# Nanobody variants against a helical face of protein ninG

The nanobody covers a largely helical surface near the C-terminus of protein ninG. Glutamates make this surface acidic, while tyrosine and methionine side chains offer nonpolar packing, and loop residues border the site. All structures and binding effects described here are computed predictions, not experimental measurements.

Target sequence: MAKRKQLIKKLDTVFSQYIRRRYAKNDVAECFTCGKKDHWKKLQCGHFQSRKHYSTRWDETNCQVQCVGCNMFKGGEQYKFGLKLGEKKAKKLYMLAKQTKKIANFELLEMIEYYKNLNASLTTS

Starting nanobody: QLQLVESGGGLVQAGGSMRLSCAASRNIARLSLGWHRQAPGKQRELVAKIVGKHTKYADSVKGRFTISRDNTKNTVYLQMNSLKVEDTAVYYCAAFSPSEYRYYWGQGTQVTVSS

Folding the sequences together gives this model.
Amino acid sequence: MAKRKQLIKKLDTVFSQYIRRRYAKNDVAECFTCGKKDHWKKLQCGHFQSRKHYSTRWDETNCQVQCVGCNMFKGGEQYKFGLKLGEKKAKKLYMLAKQTKKIANFELLEMIEYYKNLNASLTTS
Amino acid sequence: QLQLVESGGGLVQAGGSMRLSCAASRNIARLSLGWHRQAPGKQRELVAKIVGKHTKYADSVKGRFTISRDNTKNTVYLQMNSLKVEDTAVYYCAAFSPSEYRYYWGQGTQVTVSS
Repeated sequence: MAKRKQLIKKLDTVFSQYIRRRYAKNDVAECFTCGKKDHWKKLQCGHFQSRKHYSTRWDETNCQVQCVGCNMFKGGEQYKFGLKLGEKKAKKLYMLAKQTKKIANFELLEMIEYYKNLNASLTTS
Repeated sequence: QLQLVESGGGLVQAGGSMRLSCAASRNIARLSLGWHRQAPGKQRELVAKIVGKHTKYADSVKGRFTISRDNTKNTVYLQMNSLKVEDTAVYYCAAFSPSEYRYYWGQGTQVTVSS
């Protein structure tokens, strides 16, 4: 239990970093829902389907970079989020979130390594 | 579903070279890709892994084997140089999909290194 909780926290960290950086230009990313530009370190990894759903928690479509205003103070801007994803992707994520996924610790380790390597390949520009 | 099909195995003399190929049935850009091997009576072991541009090798093959990928052909390669008899094994192509939380395996290709 303690080891699994630590793996989930590590994965959350490296995955969030990837989501906030993947489209950044010179370390500046743009909030998915309102367009605010800021340094990626000041932005957040917002979830369309809640983080409680492990089937979508680390899904690269379900997760988009958001500013604090949209993500924390406007409930994640769920209506705008869904509109920008489009009906097809939003429906797919809704259905996927209902599924229970069994994720073994070694799979968490593989995902951690995967996103660590993707982050290392990104430029800091 | 992802299908992986290995090719390029066979018989080679020690000191020789061989290139293995693994054709994937779909896009490989977002996958962790690798080669494993299993010698008779032994457990399957990791040989090489590639994630993005990052590569990792088992100590027993460092400097002799090179993993690479061609995303336009959905193909992963293992270039094996300076082959040794102990490299004799069935070589398996493997992929891990982080989005599906799932491993995929090929059926394997035999590599036999004769002295």

Residues are numbered sequentially along each chain, not by an antibody scheme. In the starting design, binder R30 in CDR1 makes a backbone hydrogen bond to target Y114. In CDR2, K49 forms salt bridges with target E110 and E113, K56 pairs with target E113, V51 lies against target Y114 and N117, and H54 also meets N117. CDR3 contributes F96, P98, Y101 and Y103. Each variant is built on and compared with the running best, initially this design.

## 1. Positions 96 and 103

Due to F to I at position 96 and Y to H at position 103, the predicted interaction is severely undermined. In the running best, binder F96 rests on target E107, E110 and M111, while binder Y103 lies against target F106 and E110 and hydrogen-bonds to the latter. The variant cannot be placed reliably, so its contacts are unknown. The smaller side chains may cover this helix less well, but their effects cannot be separated. Neither mutation is kept.

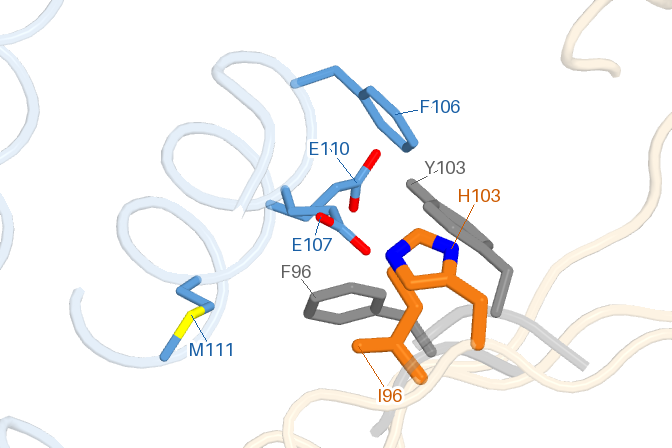
F to I at position 96 and Y to H at position 103, with old side chains gray, new ones orange, and target F106, E107, E110 and M111 blue. Dashes in these pictures mark polar contacts in a single prediction; the description keeps to bonds found in a majority of the models.

## 2. Positions 96 and 103

The bottom line on F to Y at position 96 with Y to H at position 103 is poorer predicted binding. The nanobody shifts, bringing its Y96 against target M111 and Y114. Binder H103 takes over the packing on target E107, E110 and M111 and hydrogen-bonds to the E107 backbone.

Binder Y101 gains a backbone hydrogen bond to target K101 but leaves target I103. Binder K49 loses its salt bridge to target E113, and binder H54 parts from target N117. These losses plausibly outweigh the gains, and the starting design stands.

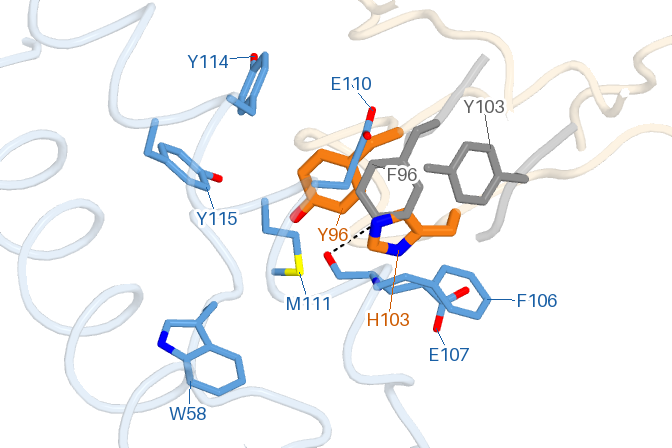
F to Y at position 96 and Y to H at position 103, with target residues including E107, E110, M111 and Y114.

## 3. Position 30

R to L at position 30 seems to hurt predicted binding badly and is not retained. Binder R30 bonds to target Y114 through its backbone, whereas the leucine variant has no dependable bound arrangement. Leucine could make the same backbone bond, so that contact does not explain the result. Arginine's charge or reach may matter.

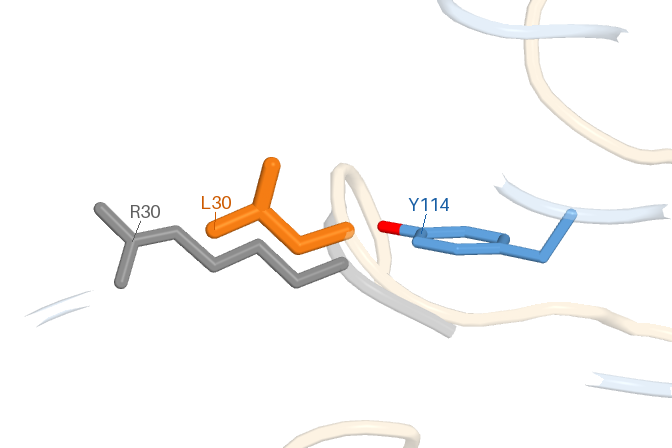
R to L at position 30, beside target Y114.

## 4. Positions 56 and 96

With K to H at position 56 and F to Y at position 96, the modelled interaction is greatly weakened. Binder K56 originally pairs with target E113, and binder F96 covers target E107, E110 and M111. No trustworthy complex emerges for the variant. Histidine, shorter and mostly neutral, is probably a poor substitute in a salt bridge, although the added hydroxyl at position 96 may share the blame. Both mutations are dropped.

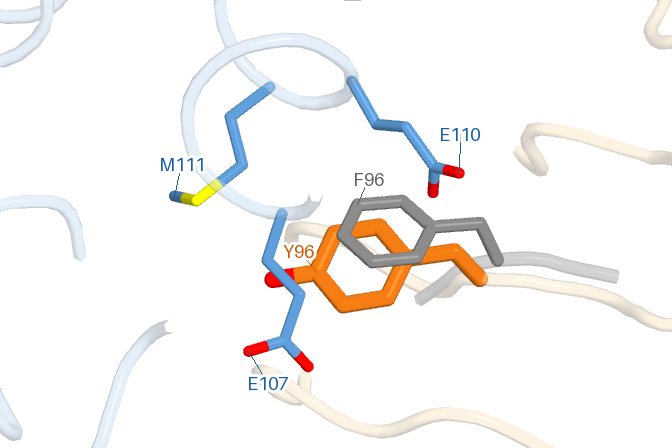
F to Y at position 96, with target E107, E110 and M111.

## 5. Position 51

The net result of V to Y at position 51 is much poorer predicted binding, leaving the running best unchanged. The compact binder V51 sits against target Y114 and N117, but with tyrosine the nanobody's placement becomes uncertain. A large, rigid ring may fit badly where CDR2 meets the helix.

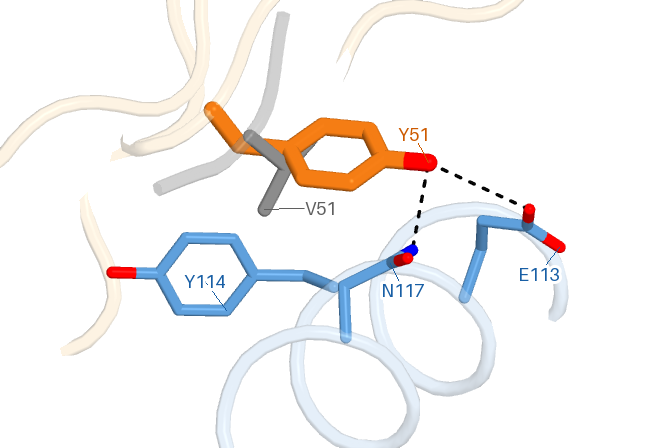
V to Y at position 51, with target E113, Y114 and N117.

## 6. Positions 54 and 98

H to L at position 54 with P to I at position 98 appears to hurt computed binding. Binder L54 touches target N117 as the histidine does. Binder I98 keeps proline's contact with target Y114 and adds target M111, while binder R30 gains a hydrogen bond to Y114. These contacts do not account for the decline. Losing proline's restraint on CDR3 is one possible cause, though neither mutation is isolated here. Neither is carried forward.

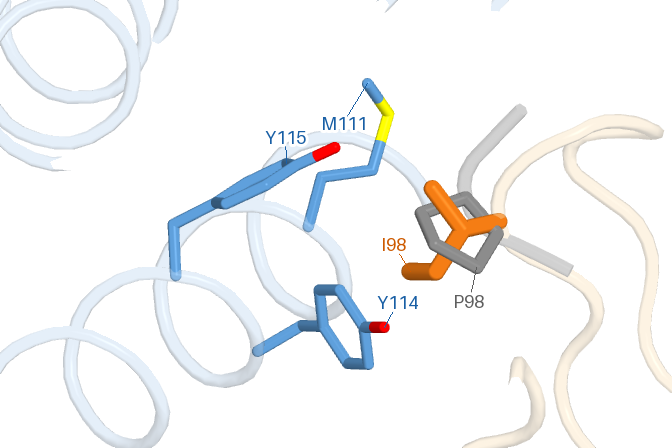
P to I at position 98, with target M111, Y114 and Y115.

## 7. Positions 30 and 54

Owing to R to M at position 30 and H to L at position 54, the predicted interaction is heavily undermined. Binder R30 and H54 contact target Y114 and N117, respectively, but their replacements cannot be located with confidence. Like leucine in variant 3, methionine removes the charge at position 30, which suggests a shared cause without clearing the other mutation. The starting design remains the running best.

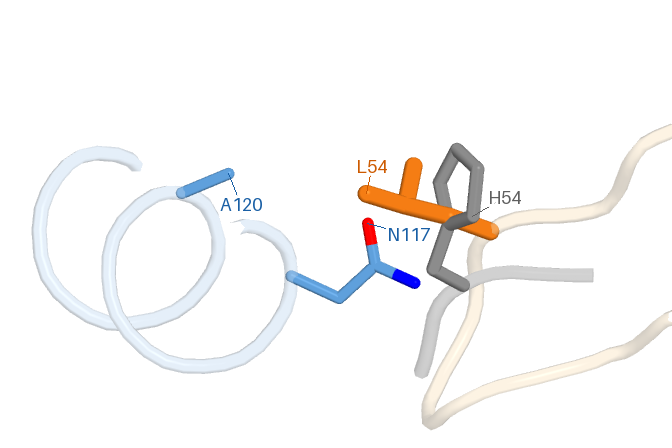
H to L at position 54, with target N117 and A120.

## 8. Position 101

The bottom line on Y to A at position 101 is greatly improved predicted binding, and this variant becomes the running best. Binder Y101 hydrogen-bonds to the backbone of target Y54 and lies among target W58, K101, I103 and M111. Alanine retains only the I103 contact, while binder S99 gains a backbone hydrogen bond to target K101. The tyrosine may therefore crowd this site despite its extensive contacts, with a methyl group letting CDR3 settle against the target loop.

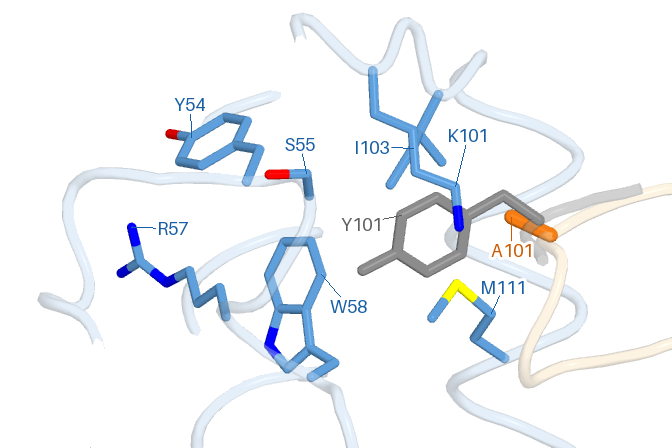
Y to A at position 101, with target residues including Y54, W58, K101, I103 and M111.

## 9. Position 102

R to Q at position 102 seems to matter little for predicted binding. Both side chains only graze target E107, which suggests that the charge on this CDR3 residue contributes little. The backbone bond from binder S99 to target K101 disappears without evident cost, so it is unlikely to explain the preceding gain alone. The running best keeps R102.

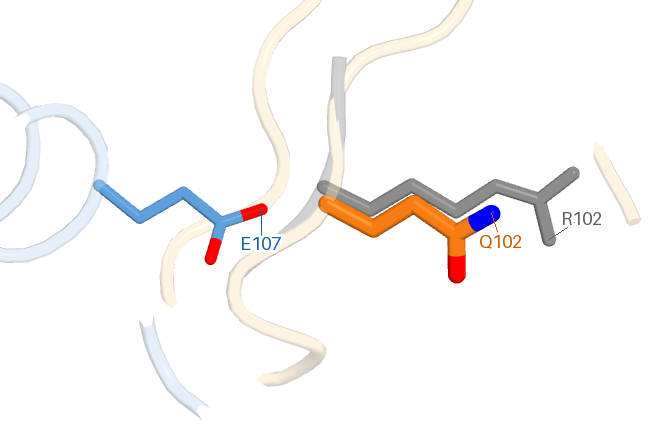
R to Q at position 102, beside target E107.

## 10. Position 98

Due to P to M at position 98, the computed interaction is sharply weakened, and proline stays. Binder M98 maintains the packing against target Y114 and extends to target M111, and binder S32 gains a hydrogen bond to target E110. The contacts alone give no reason for the loss. Proline's ring restricts the backbone, so flexible methionine may make the bound shape of CDR3 more costly to adopt.

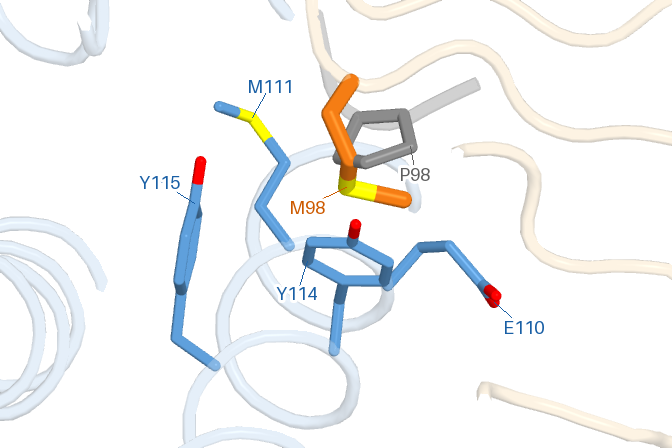
P to M at position 98, with target E110, M111, Y114 and Y115.

## 11. Position 51

For V to Y at position 51, now alongside binder A101, the outcome is much poorer predicted binding. Unlike valine, the tyrosine leans on and hydrogen-bonds to target E113. It keeps target N117 but gives up target Y114, and binder S99 loses its backbone bond to target K101. The new polar contact apparently cannot replace a snug aliphatic fit against Y114. The mutation is discarded.

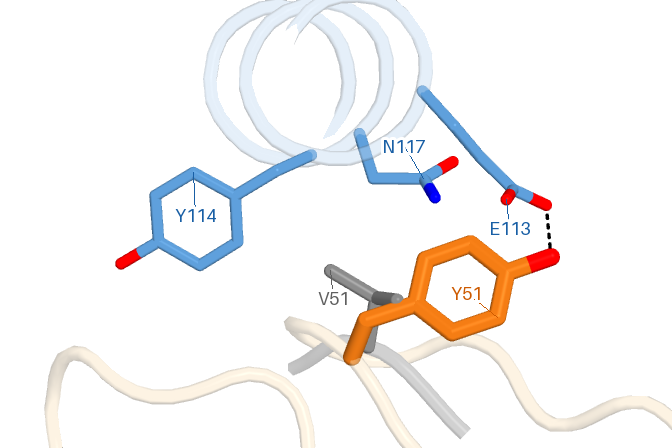
V to Y at position 51, with target E113, Y114 and N117.

## 12. Position 51

V to I at position 51 seems to help predicted binding and joins A101 in the running best. Isoleucine preserves valine's contacts with target Y114 and N117 and also reaches target E113. It remains branched and nonpolar while adding a single carbon, probably enough to fill spare room without the bulk of tyrosine.

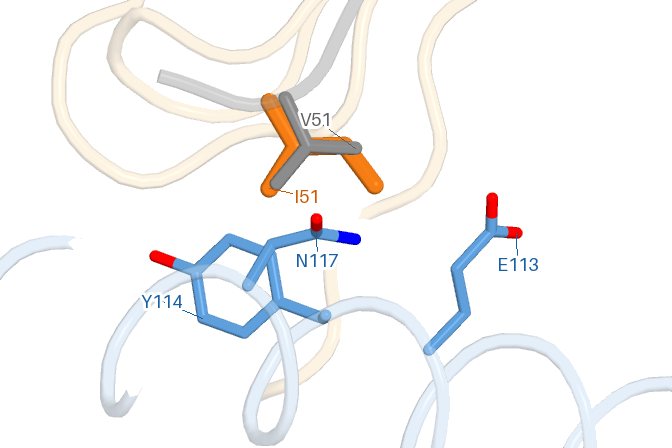
V to I at position 51, with target E113, Y114 and N117.

## 13. Positions 52 and 103

Through G to V at position 52 and Y to A at position 103, the predicted interaction is reinforced, and both mutations enter the running best. Binder G52 has no persistent contact, whereas V52 nestles against target Y114, N117 and L118. Binder A103 gives up the tyrosine's packing on target F106 and E110 and its hydrogen bond to E110.

Binder R30 also loses a hydrogen bond to target Y18 and its backbone bond to target Y114, and binder S99 loses its backbone bond to target K101. New nonpolar packing at position 52 may outweigh these losses, but neither mutation is tested alone.

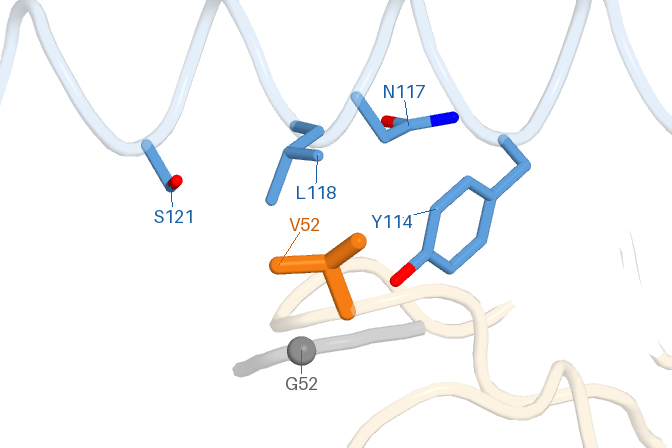
G to V at position 52, with target Y114, N117, L118 and S121.

## 14. Positions 32 and 96

The overall result of S to G at position 32 with F to N at position 96 is far poorer predicted binding. Binder S32 only brushes target Y114, while binder F96 spans target E107, E110 and M111. The variant yields no reliable binding geometry. Small, polar asparagine probably cannot replace the phenyl ring, and glycine may also loosen CDR1. Neither mutation is retained.

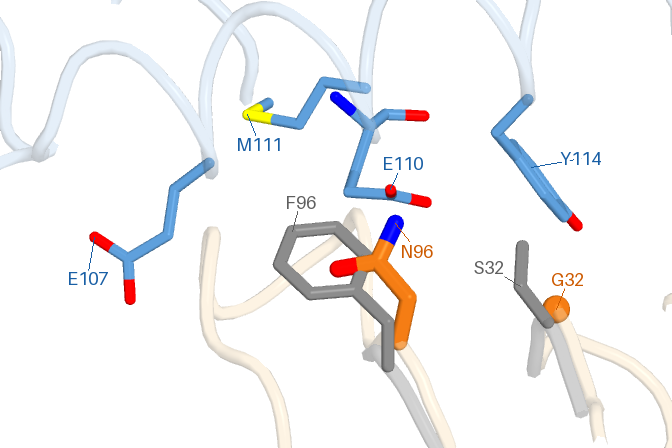
S to G at position 32 and F to N at position 96, with target E107, E110, M111 and Y114.

## 15. Position 98

P to I at position 98, this time alone, appears to hurt modelled binding and is not kept. In the running best, binder P98 lies against target Y114 and Y115. Isoleucine meets the same residues, and binder R30 gains packing on target Y114. With these contacts preserved, the decline again suggests that proline matters for loop shape.

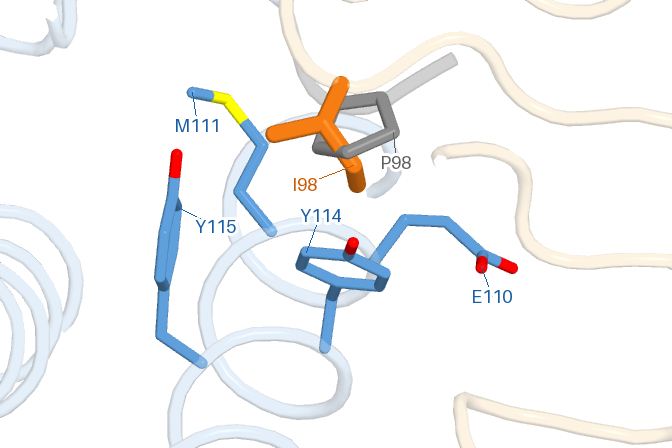
P to I at position 98, with target E110, M111, Y114 and Y115.

## 16. Position 30

Because of R to W at position 30, the predicted interaction is undermined. In the running best, binder R30 now forms a salt bridge with target E60 and a hydrogen bond to target Y114. Tryptophan makes neither and only skims Y114, so aromatic bulk seems no substitute for a long, charged hydrogen-bond donor. Arginine stays.

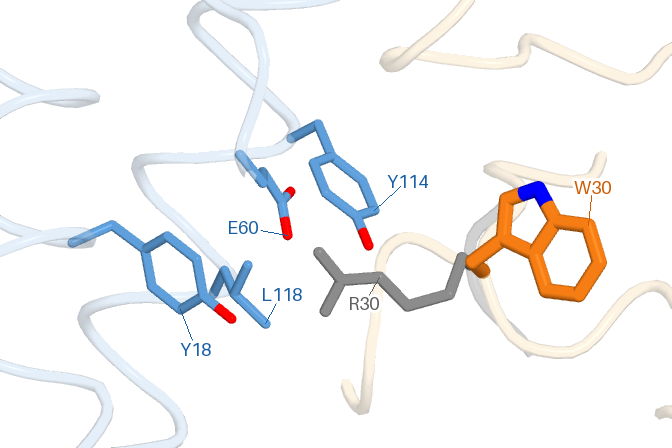
R to W at position 30, with target Y18, E60, Y114 and L118.

## 17. Positions 30 and 101

The bottom line on R to L at position 30 with A to N at position 101 is much poorer predicted binding, and neither mutation is kept. The variant's placement is too uncertain to assign contacts. Leucine cannot reproduce the salt bridge from binder R30 to target E60, and asparagine puts a larger, polar group where binder A101 meets target I103. The leucine alone is very costly in variant 3, so the asparagine's share is unresolved.

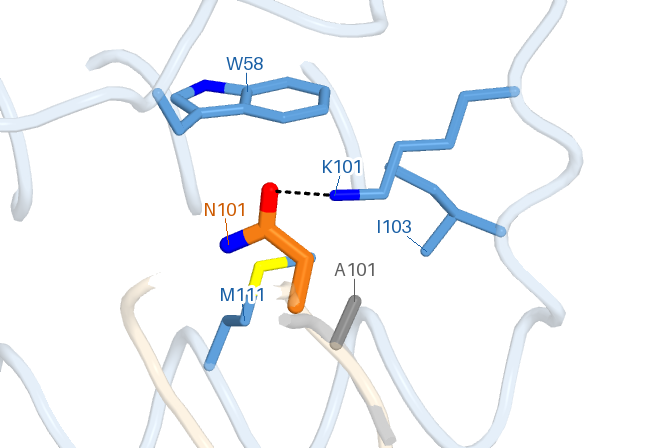
A to N at position 101, with target W58, K101, I103 and M111.

## The resulting design and what the target favors

The overall best is variant 13, which is predicted to bind far better than the starting design. It carries V to I at position 51, G to V at position 52, and Y to A at positions 101 and 103, and its interface is modelled with confidence.

Final nanobody: QLQLVESGGGLVQAGGSMRLSCAASRNIARLSLGWHRQAPGKQRELVAKIIVKHTKYADSVKGRFTISRDNTKNTVYLQMNSLKVEDTAVYYCAAFSPSEARAYWGQGTQVTVSS

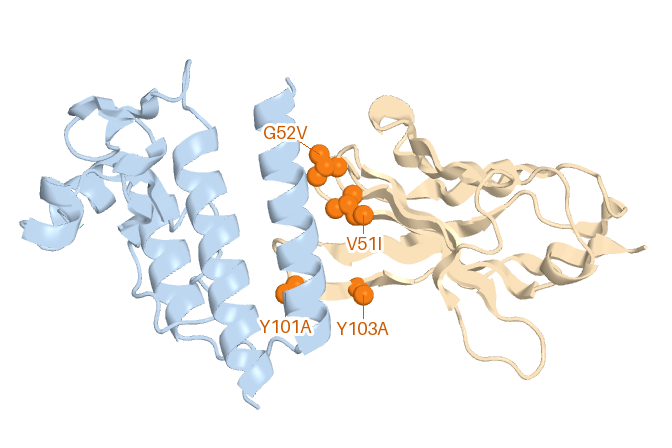
The whole final complex, with the target pale blue, the binder pale orange, and side chains that differ from the start as orange spheres.

The predictions favor positive side chains opposite the target's glutamates: binder R30 at target E60, binder K49 at target E110 and E113, and binder K56 at target E113. Support is strongest for R30, since K56 is changed only in combination and K49 is never varied.

Along the helix, they favor closely fitting nonpolar groups. Binder I51 and V52 supply branched aliphatic packing around target Y114 and N117, with binder H54 alongside. Binder F96 lays a phenyl ring across target E107, E110 and M111, and every variant replacing it fares worse, though always with a second mutation. Binder P98 provides a rigid contact with target Y114 and Y115. At the target loop, a small binder A101 suits target I103, and the backbone of binder E100 bonds to target K101. Binder position 102 tolerates glutamine, and position 103 accepts alanine, at least together with V52.

The predictions argue against uncharged replacements for binder R30, tyrosine at binder positions 51 and 101, and removal of binder F96 or P98. On this surface they appear to reward side-chain fit and loop shape more than added contacts.